The starting design is a 69-residue minibinder that lays two helices against a bacterial DUF1934 family protein, at a site formed by strands and their neighbouring loops.

Starting binder: MTKAEKIEQAIRYNTVNFNFYELMYNRIYAFYKENGMEESARILLEGYLARKARFERAIAQLKRELAAQ

Target: MENNVNIQTKQVVKQHGNKEKFSHSTQGSWQKRNAEFIRYNEQIDEAQVQVTVKIEDSGVKIIRKGDIKMNLHFVEGEDTITLYEITGGRIPLTVRTHSIIQFVTADGGKLKVHYDLIQDEEKMGTYQYEIIYKEIAK

A model of the two together, with the target as the first chain:
């Protein structure tokens, strides 16, 4: 079953000693089966990024395709490895998940993930991702 | 949000992504250099360079748009 939802996202990025915040409001789809899937487009300026959020008992995946290509897997309190493709090989990127907070109601939900990205044992940045989604009454 | 505020947020969004791809490029380039592959690094990292350049161009364009406000 797939429902239309209103989506609000907030992101906090800490890089190079700087903290940046940005938010986005859009519509997307929400599907509940063995796992939850939330799909939406992130369009800020000319950038087009298709986003899939997969929520399951074992963890969360956020998959970005388009002008940004990044697949992240979160397991609370654990490090996971994402293999990022380059010409001629793959580079490991460590996702260190500090916390995952989720609320689900009959008509929507909220997910918040706090994590680091680490490459070659050095931190690239610290991130917070929040999504609030609610069914559109029909 | 005003138009100027939307442009400012777009600048921040593109800057964060530019910084990510620049950092990845520089760190992987250093790895290639340490392993004697420095001359090949540009070709091997072309996808990172392309995305970095895309975000850099977007930042420049958005800054011009903001100045015209």
């Amino acid at each position: 079953m797939e429902n239309n939802v209103n989506i609000q996202t907030k992101q906090v990025v800490k890089q190079h000693g700087n903290k940046e915040k940005f938010s986005h409001s859009t519509q997307g789809s929400w599907q509940k089966r063995n796992a939850e899937f939330i799909r939406y487009n992130e369009q800020i300026d000319e950038a087009q990024v298709q986003v899939t959020v997969k929520i399951e008992d074992s963890g969360v995946k956020i998959i970005r395709k388009g002008d940004i290509k990044m697949n992240l897997h979160f397991v609370e309190g654990e490090d996971t490895i994402t293999l990022y493709e380059i010409t001629g090989g793959r580079i490991p990127l460590t996702v260190r998940t500090h916390s995952i907070i989720q609320f689900v109601t009959a008509d929507g939900g909220k997910l918040k993930v706090h994590y680091d990205l680490i490459q070659d044992e050095e931190k690239m940045g610290t991130y917070q991702y929040e999504i609030i989604y609610k069914e559109i009454a029909k | 949000m005003t138009k100027a505020e939307k442009i400012e947020q777009a600048i921040r969004y593109n800057t964060v992504n530019f910084n990510f791809y620049e950092l990845m490029y520089n760190r992987i380039y250093a790895f290639y250099k340490e392993n004697g592959m420095e001359e090949s690094a540009r070709i091997l990292l072309e996808g990172y360079l392309a995305r970095k350049a895309r975000f850099e161009r977007a930042i420049a364009q958005l800054k011009r748009e903001l100045a015209a406000q």

The first helix makes most of the contacts, running from target Phe22 past Tyr84 to Glu122. The second meets target Asp45, Asp67 and Ile86. Every structure and binding outcome here comes from computational prediction, with nothing measured. Each round tests replacements in the binder against the working design, the best version so far.

Q: Determine whether predicted binding rises after p.Arg54Ile, in the second helix.

A: No, it falls. Arg54 rests against target Ala47 and Asp67, forming a salt bridge with the latter. Isoleucine is shorter and uncharged, and the variant has no reliable pose, suggesting that the charge pair matters.

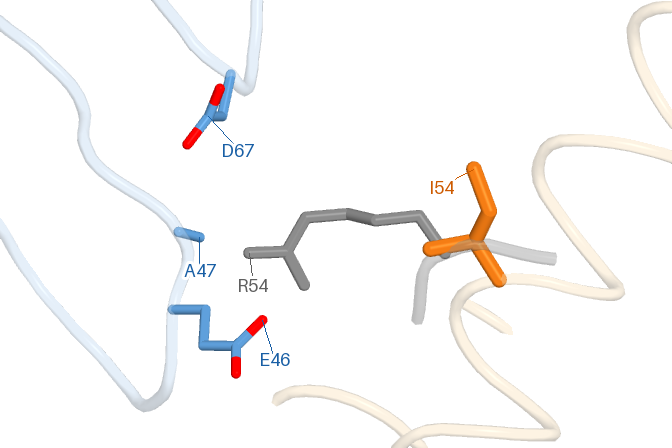
The p.Arg54Ile site beside target Glu46, Ala47 and Asp67, with the old side chain gray, the new one orange and target residues blue. In every panel, a dashed line is a polar contact in that particular model; the text follows the consensus of the predictions, so the two can differ.

Q: What is the predicted effect on binding of p.Phe20Leu with p.Arg54Tyr?

A: Negative. The first helix gives up the ring that lies against target Met70 and Met124, the second loses its bridge to target Asp67, and no dependable placement emerges. The damage cannot be apportioned, though both variants lacking Arg54 fare worse.

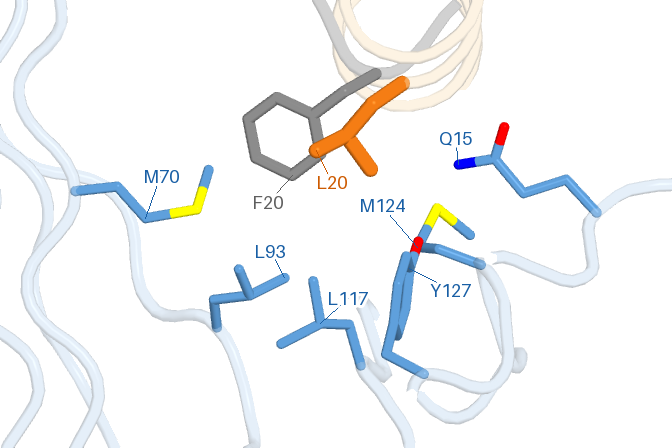
The p.Phe20Leu site among target Met70, Leu93, Leu117 and Met124.

Q: Will p.Arg12Glu, in the first helix, let the modelled binder engage the target more strongly?

A: No, less strongly. Arg12 forms a salt bridge with target Glu20 and a hydrogen bond to the target's Lys21 backbone. Glutamate probably turns that attraction into repulsion, and the binder's position becomes uncertain.

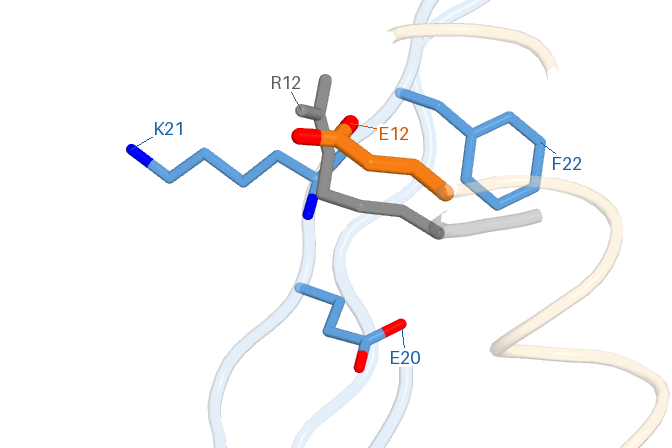
The p.Arg12Glu site with target Glu20, Lys21 and Phe22.

Q: Label the first-helix p.Ile28Phe variant as gain, loss or neutral for predicted binding.

A: Loss. Ile28 leans on target Ile91, whereas the phenylalanine variant finds no convincing fit. Both side chains are hydrophobic, so the ring's size or shape is the likely difficulty.

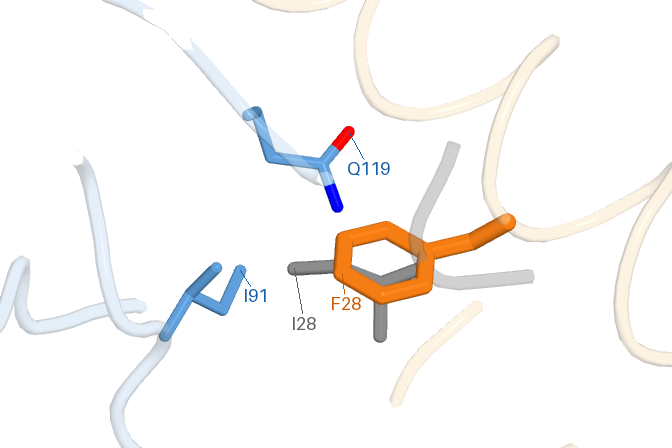
The p.Ile28Phe site near target Ile91 and Gln119.

Q: Is p.Tyr13Lys, in the first helix, predicted to undermine what the working design does well?

A: Yes, it undermines it. Tyr13 nestles among target Phe22, Glu42, Ile44 and Ile68. Lysine might pair with the glutamate, but its slender, charged side chain probably suits this mostly nonpolar patch poorly. No trustworthy pose results.

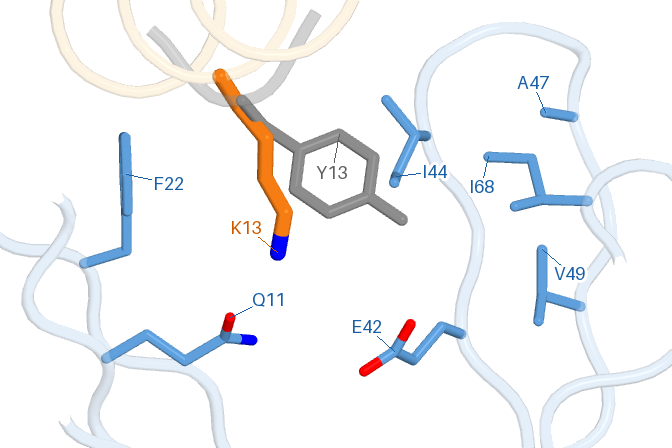
The p.Tyr13Lys site with target Phe22, Glu42, Ile44 and Ile68.

Q: Determine whether computed binding rises after p.Ile43Asp, in the second helix.

A: No, it stays roughly flat. Ile43 only grazes target Thr87, and aspartate grazes that residue and Gly88, so there is presumably little to lose. Elsewhere, the binder gains packing on target Tyr84 and Ile91 and loses some on Ile68. The starting design stays.

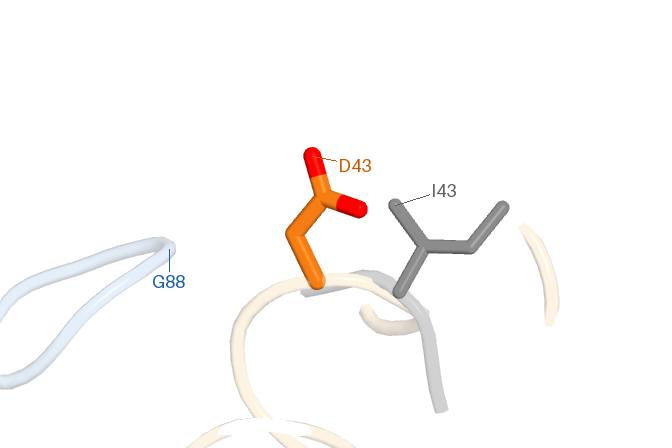
The p.Ile43Asp site near target Gly88.

Q: What is the expected effect on binding of p.Tyr21Trp with p.Ile43Leu?

A: Neutral. In the first helix, Tyr21's hydrogen bond to target Tyr84 gives way to tryptophan packing on target Tyr84, Ile86 and Ile91, perhaps an even trade. Leu43 remains peripheral. Neither replacement is kept.

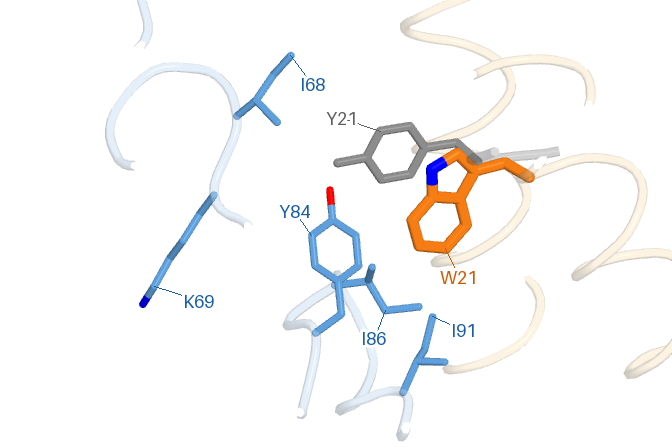
The p.Tyr21Trp site with target Tyr84, Ile86 and Ile91.

Q: Will p.Leu44Ala with p.Glu46Lys, both in the second helix, let the modelled binder engage more strongly?

A: No, about as strongly. Leu44 lies against target Thr87 and shares a backbone hydrogen bond with it, while alanine merely brushes it. Binder position 46 has no consistent target contact with either charge. The Thr87 contact seems dispensable here, and the pair is set aside.

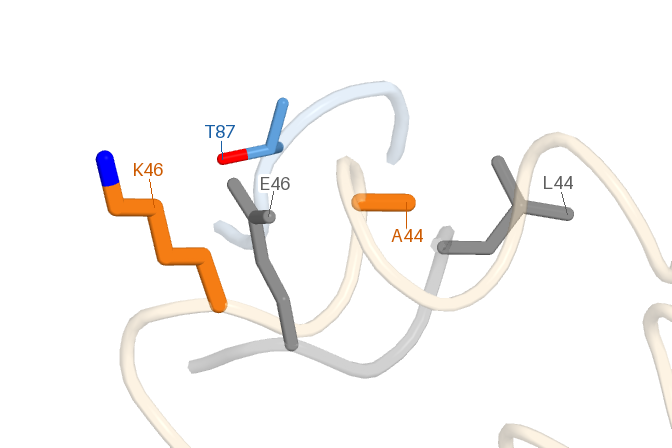
The p.Leu44Ala and p.Glu46Lys replacements, with target Thr87.

Q: Label the p.Tyr13Ile variant as gain, loss or neutral for predicted binding.

A: Loss. Isoleucine offers a nonpolar side chain to the patch around target Phe22 and Ile44, yet the binder again has no reliable placement. Together with the lysine result, this suggests that the site needs tyrosine's broad ring, its hydroxyl, or both.

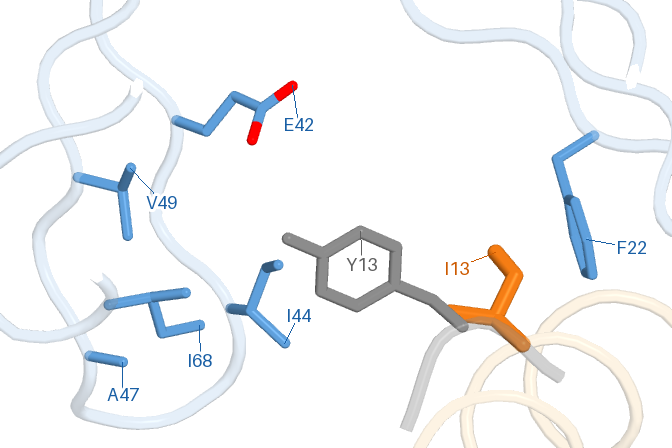
The p.Tyr13Ile site with target Phe22, Glu42, Ile44 and Ile68.

Q: Are p.Arg27Lys and p.Tyr48Ile together predicted to undermine what the working design does well?

A: No, they build on it. In the first helix, Lys27 keeps the salt bridge to target Glu122 and lies against Gln119 and Asp120, giving up arginine's hydrogen bonds to the target backbone. In the second, Ile48 still meets target Ile86 but lacks tyrosine's contact with Tyr84.

Meanwhile, binder Met24 picks up target Ile91, and binder Leu44 picks up Gly88. Smaller side chains may let the helices settle differently, though neither replacement can be credited alone. Both enter the working design.

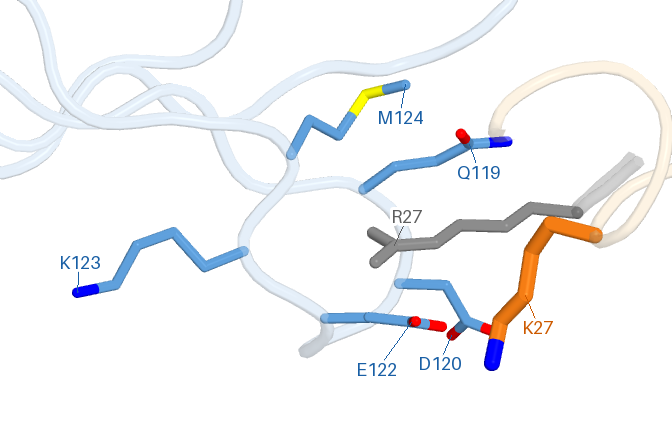
The p.Arg27Lys site with target Gln119, Asp120 and Glu122.

Q: Determine whether predicted binding rises after p.Gln9Glu with p.Phe20Met, both in the first helix.

A: No, it falls. Glu9 still touches target Phe22 but loses glutamine's hydrogen bond to the Ser23 backbone, plausibly because glutamate has no side-chain donor. Met20 meets target Met124 as phenylalanine does. Binder Arg12 also loses its bond to the target backbone. Either replacement could be responsible.

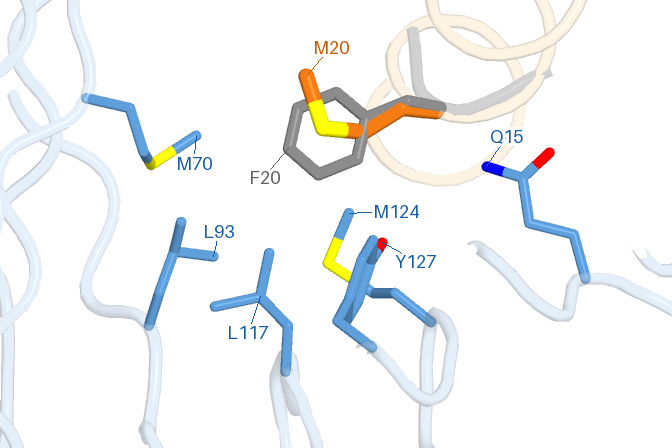
The p.Phe20Met site among target Met70, Leu93, Leu117 and Met124.

Q: What is the computed effect on binding of p.Ser40Glu, in the second helix?

A: Neutral. Neither side chain keeps contact with the target, which probably explains the indifference. Binder Arg51 trades a hydrogen bond to target Tyr84 for one to the Asp67 backbone. Serine stays.

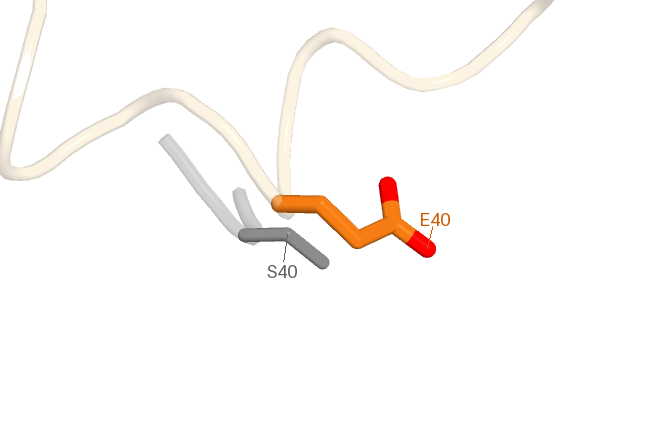
The p.Ser40Glu site, with no target residue close enough to draw.

Q: Will p.Val16Leu, in the first helix, let the modelled binder engage more strongly?

A: No, less strongly. Val16 sits against target Val13, Glu20 and Phe22, with a backbone hydrogen bond to Gln15. Leucine keeps that packing but touches Gln15 without the bond. Its extra bulk may hold the helix slightly off the strand.

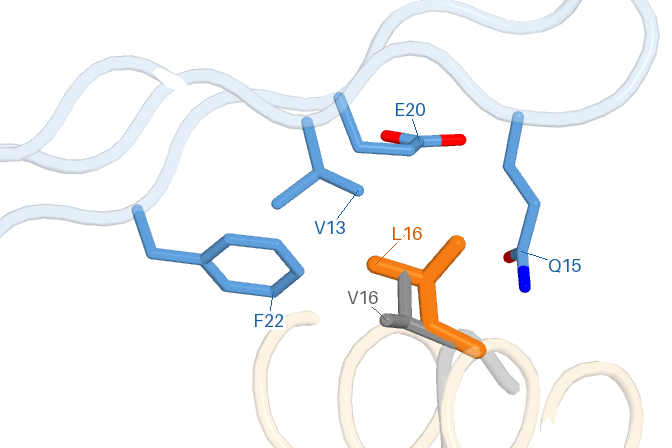
The p.Val16Leu site with target Val13, Gln15, Glu20 and Phe22.

Q: Label p.Phe20Met on its own as gain, loss or neutral for predicted binding.

A: Loss. Methionine keeps the contact with target Met124 and adds Met70, and binder Met24 also gains partners, although binder Leu23 leaves target His16. These contacts do not readily explain the decline. A rigid ring may fill this hydrophobic spot better, which fits all the variants that replace Phe20.

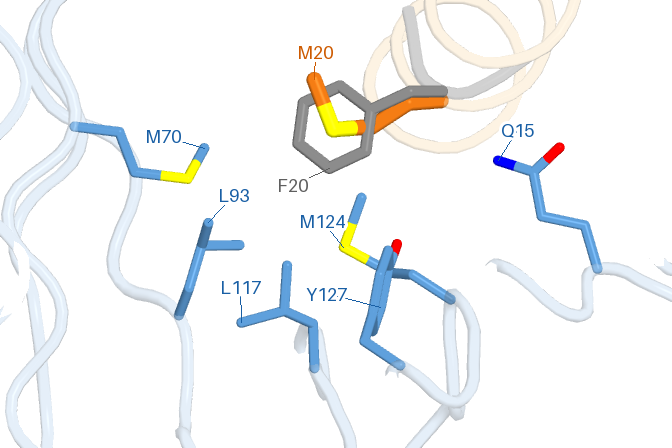
The p.Phe20Met site with target Met70, Leu93, Met124 and Tyr127.

Q: Is p.Met24Arg, in the first helix, predicted to undermine what the working design does well?

A: Yes, it undermines it severely. Met24 packs against target Tyr84 and Ile91, and with arginine no credible pose is found. Burying a charge on this nonpolar surface is probably too costly.

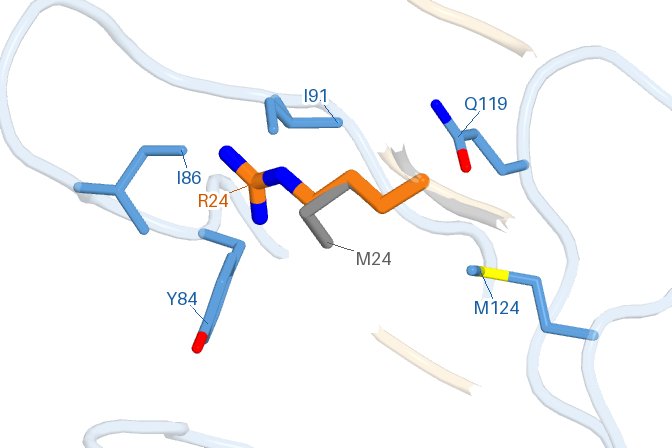
The p.Met24Arg variant laid onto the earlier pose, with target Tyr84, Ile86 and Ile91.

Q: Determine whether expected binding rises after p.Arg51His with p.Ile59Leu, both in the second helix.

A: No, it stays about level. His51 retains arginine's contact with target Ile86 but drops the hydrogen bond to Tyr84. Position 59 has no lasting target contact either way. New contacts from binder Ala10 and Asn14 to target Asp45 may compensate. The working design is unchanged.

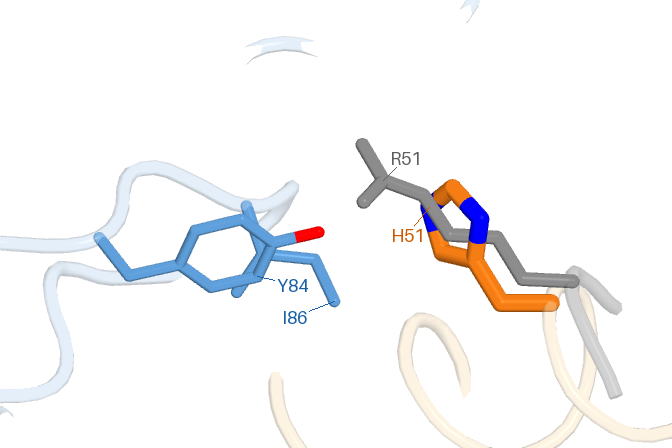
The p.Arg51His site with target Tyr84 and Ile86.

Q: What is the predicted effect on binding of p.Ala58Arg, in the second helix?

A: Positive. Alanine scarcely reaches target Asp45, whereas arginine forms salt bridges with Asp45 and Glu46. A long, positive side chain appears well matched to this acidic loop. Binder Asn14 also gains a hydrogen bond to target Asp45, while binder Gln9 loses its own to Ser23. Arg58 joins the working design.

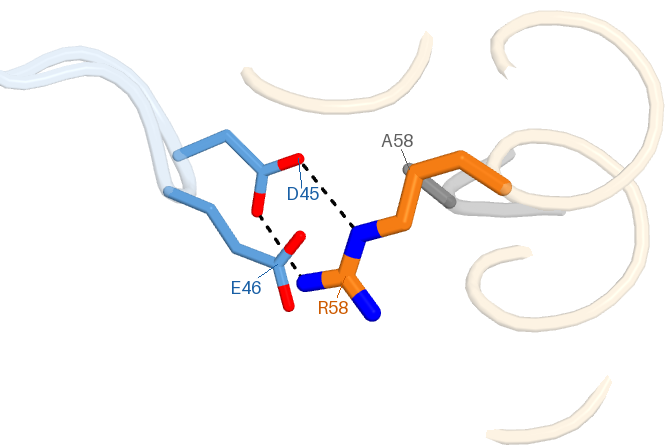
The p.Ala58Arg site with target Asp45 and Glu46.

Q: Will p.Asn14Leu, in the first helix, let the modelled binder engage more strongly?

A: Yes, more strongly. Leucine gives up the hydrogen bond to target Asp45 and hardly touches it, so the local contacts do not explain the gain. Elsewhere, binder Gln9 regains its bond to target Ser23, Phe20 reaches target Leu93, and Tyr21 bonds to the target's Thr87 backbone, although Val16 loses some contacts. Leucine favors helices more than asparagine does and may steady the binder. It is carried forward.

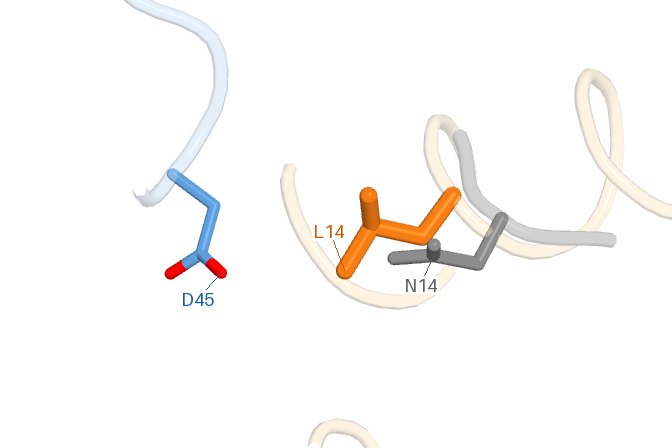
The p.Asn14Leu site beside target Asp45.

Q: Label the second-helix p.Ala50Glu variant as gain, loss or neutral for predicted binding.

A: Loss, and a large one. Neither residue has a steady target contact, so the cause is unclear. Binder Phe20 loses target Tyr84 and Leu93, and binder Tyr21 switches from target Thr87 to Tyr84, hinting at an indirect shift in seating. Alanine stays.

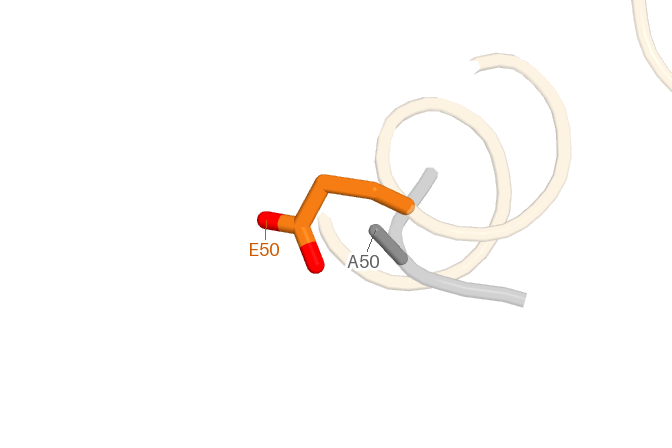
The p.Ala50Glu site, with the old binder laid onto the new pose and no target residue close enough to draw.

The best design overall carries p.Asn14Leu, p.Arg27Lys, p.Tyr48Ile and p.Ala58Arg. It is predicted to bind far better than the start, with a confidently modelled interface.

Final binder: MTKAEKIEQAIRYLTVNFNFYELMYNKIYAFYKENGMEESARILLEGILARKARFERRIAQLKRELAAQ

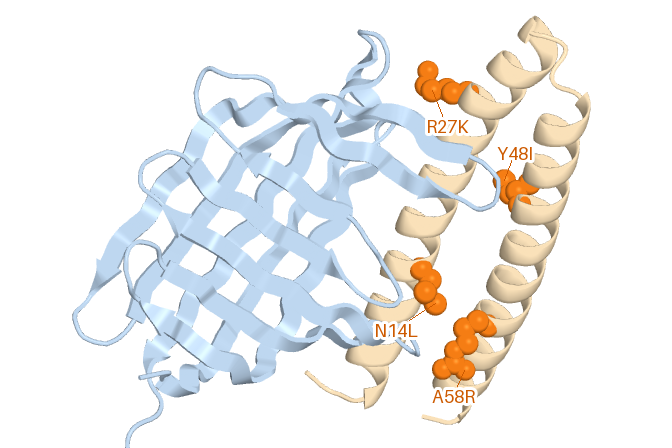
The final complex, with the target pale blue, the binder pale orange and side chains that differ from the start as orange spheres.

For this target, the predictions favor a first helix with well-fitted hydrophobic side chains. Binder Tyr13 covers target Phe22 and Ile44, Phe20 meets target Tyr84, Leu93 and Met124, and Met24 and Ile28 lie against target Ile91. Position 16 does better with compact valine, and position 14 with leucine, perhaps indirectly.

Around this core, they favor positive charges facing the target's acids: Arg12 for Glu20, Lys27 for Glu122, and Arg58 for Asp45 and Glu46. Arg54, which pairs with target Asp67 at the start, also seems worth keeping, although that bridge is absent from the final model. Binder positions 40 and 43 appear tolerant.

The predictions argue against giving up the rings at binder positions 13 and 20, enlarging 16 or 28, reversing the charge at 12, or putting arginine at 24. They also disfavor glutamate at 50, even though that position makes no steady contact with the target.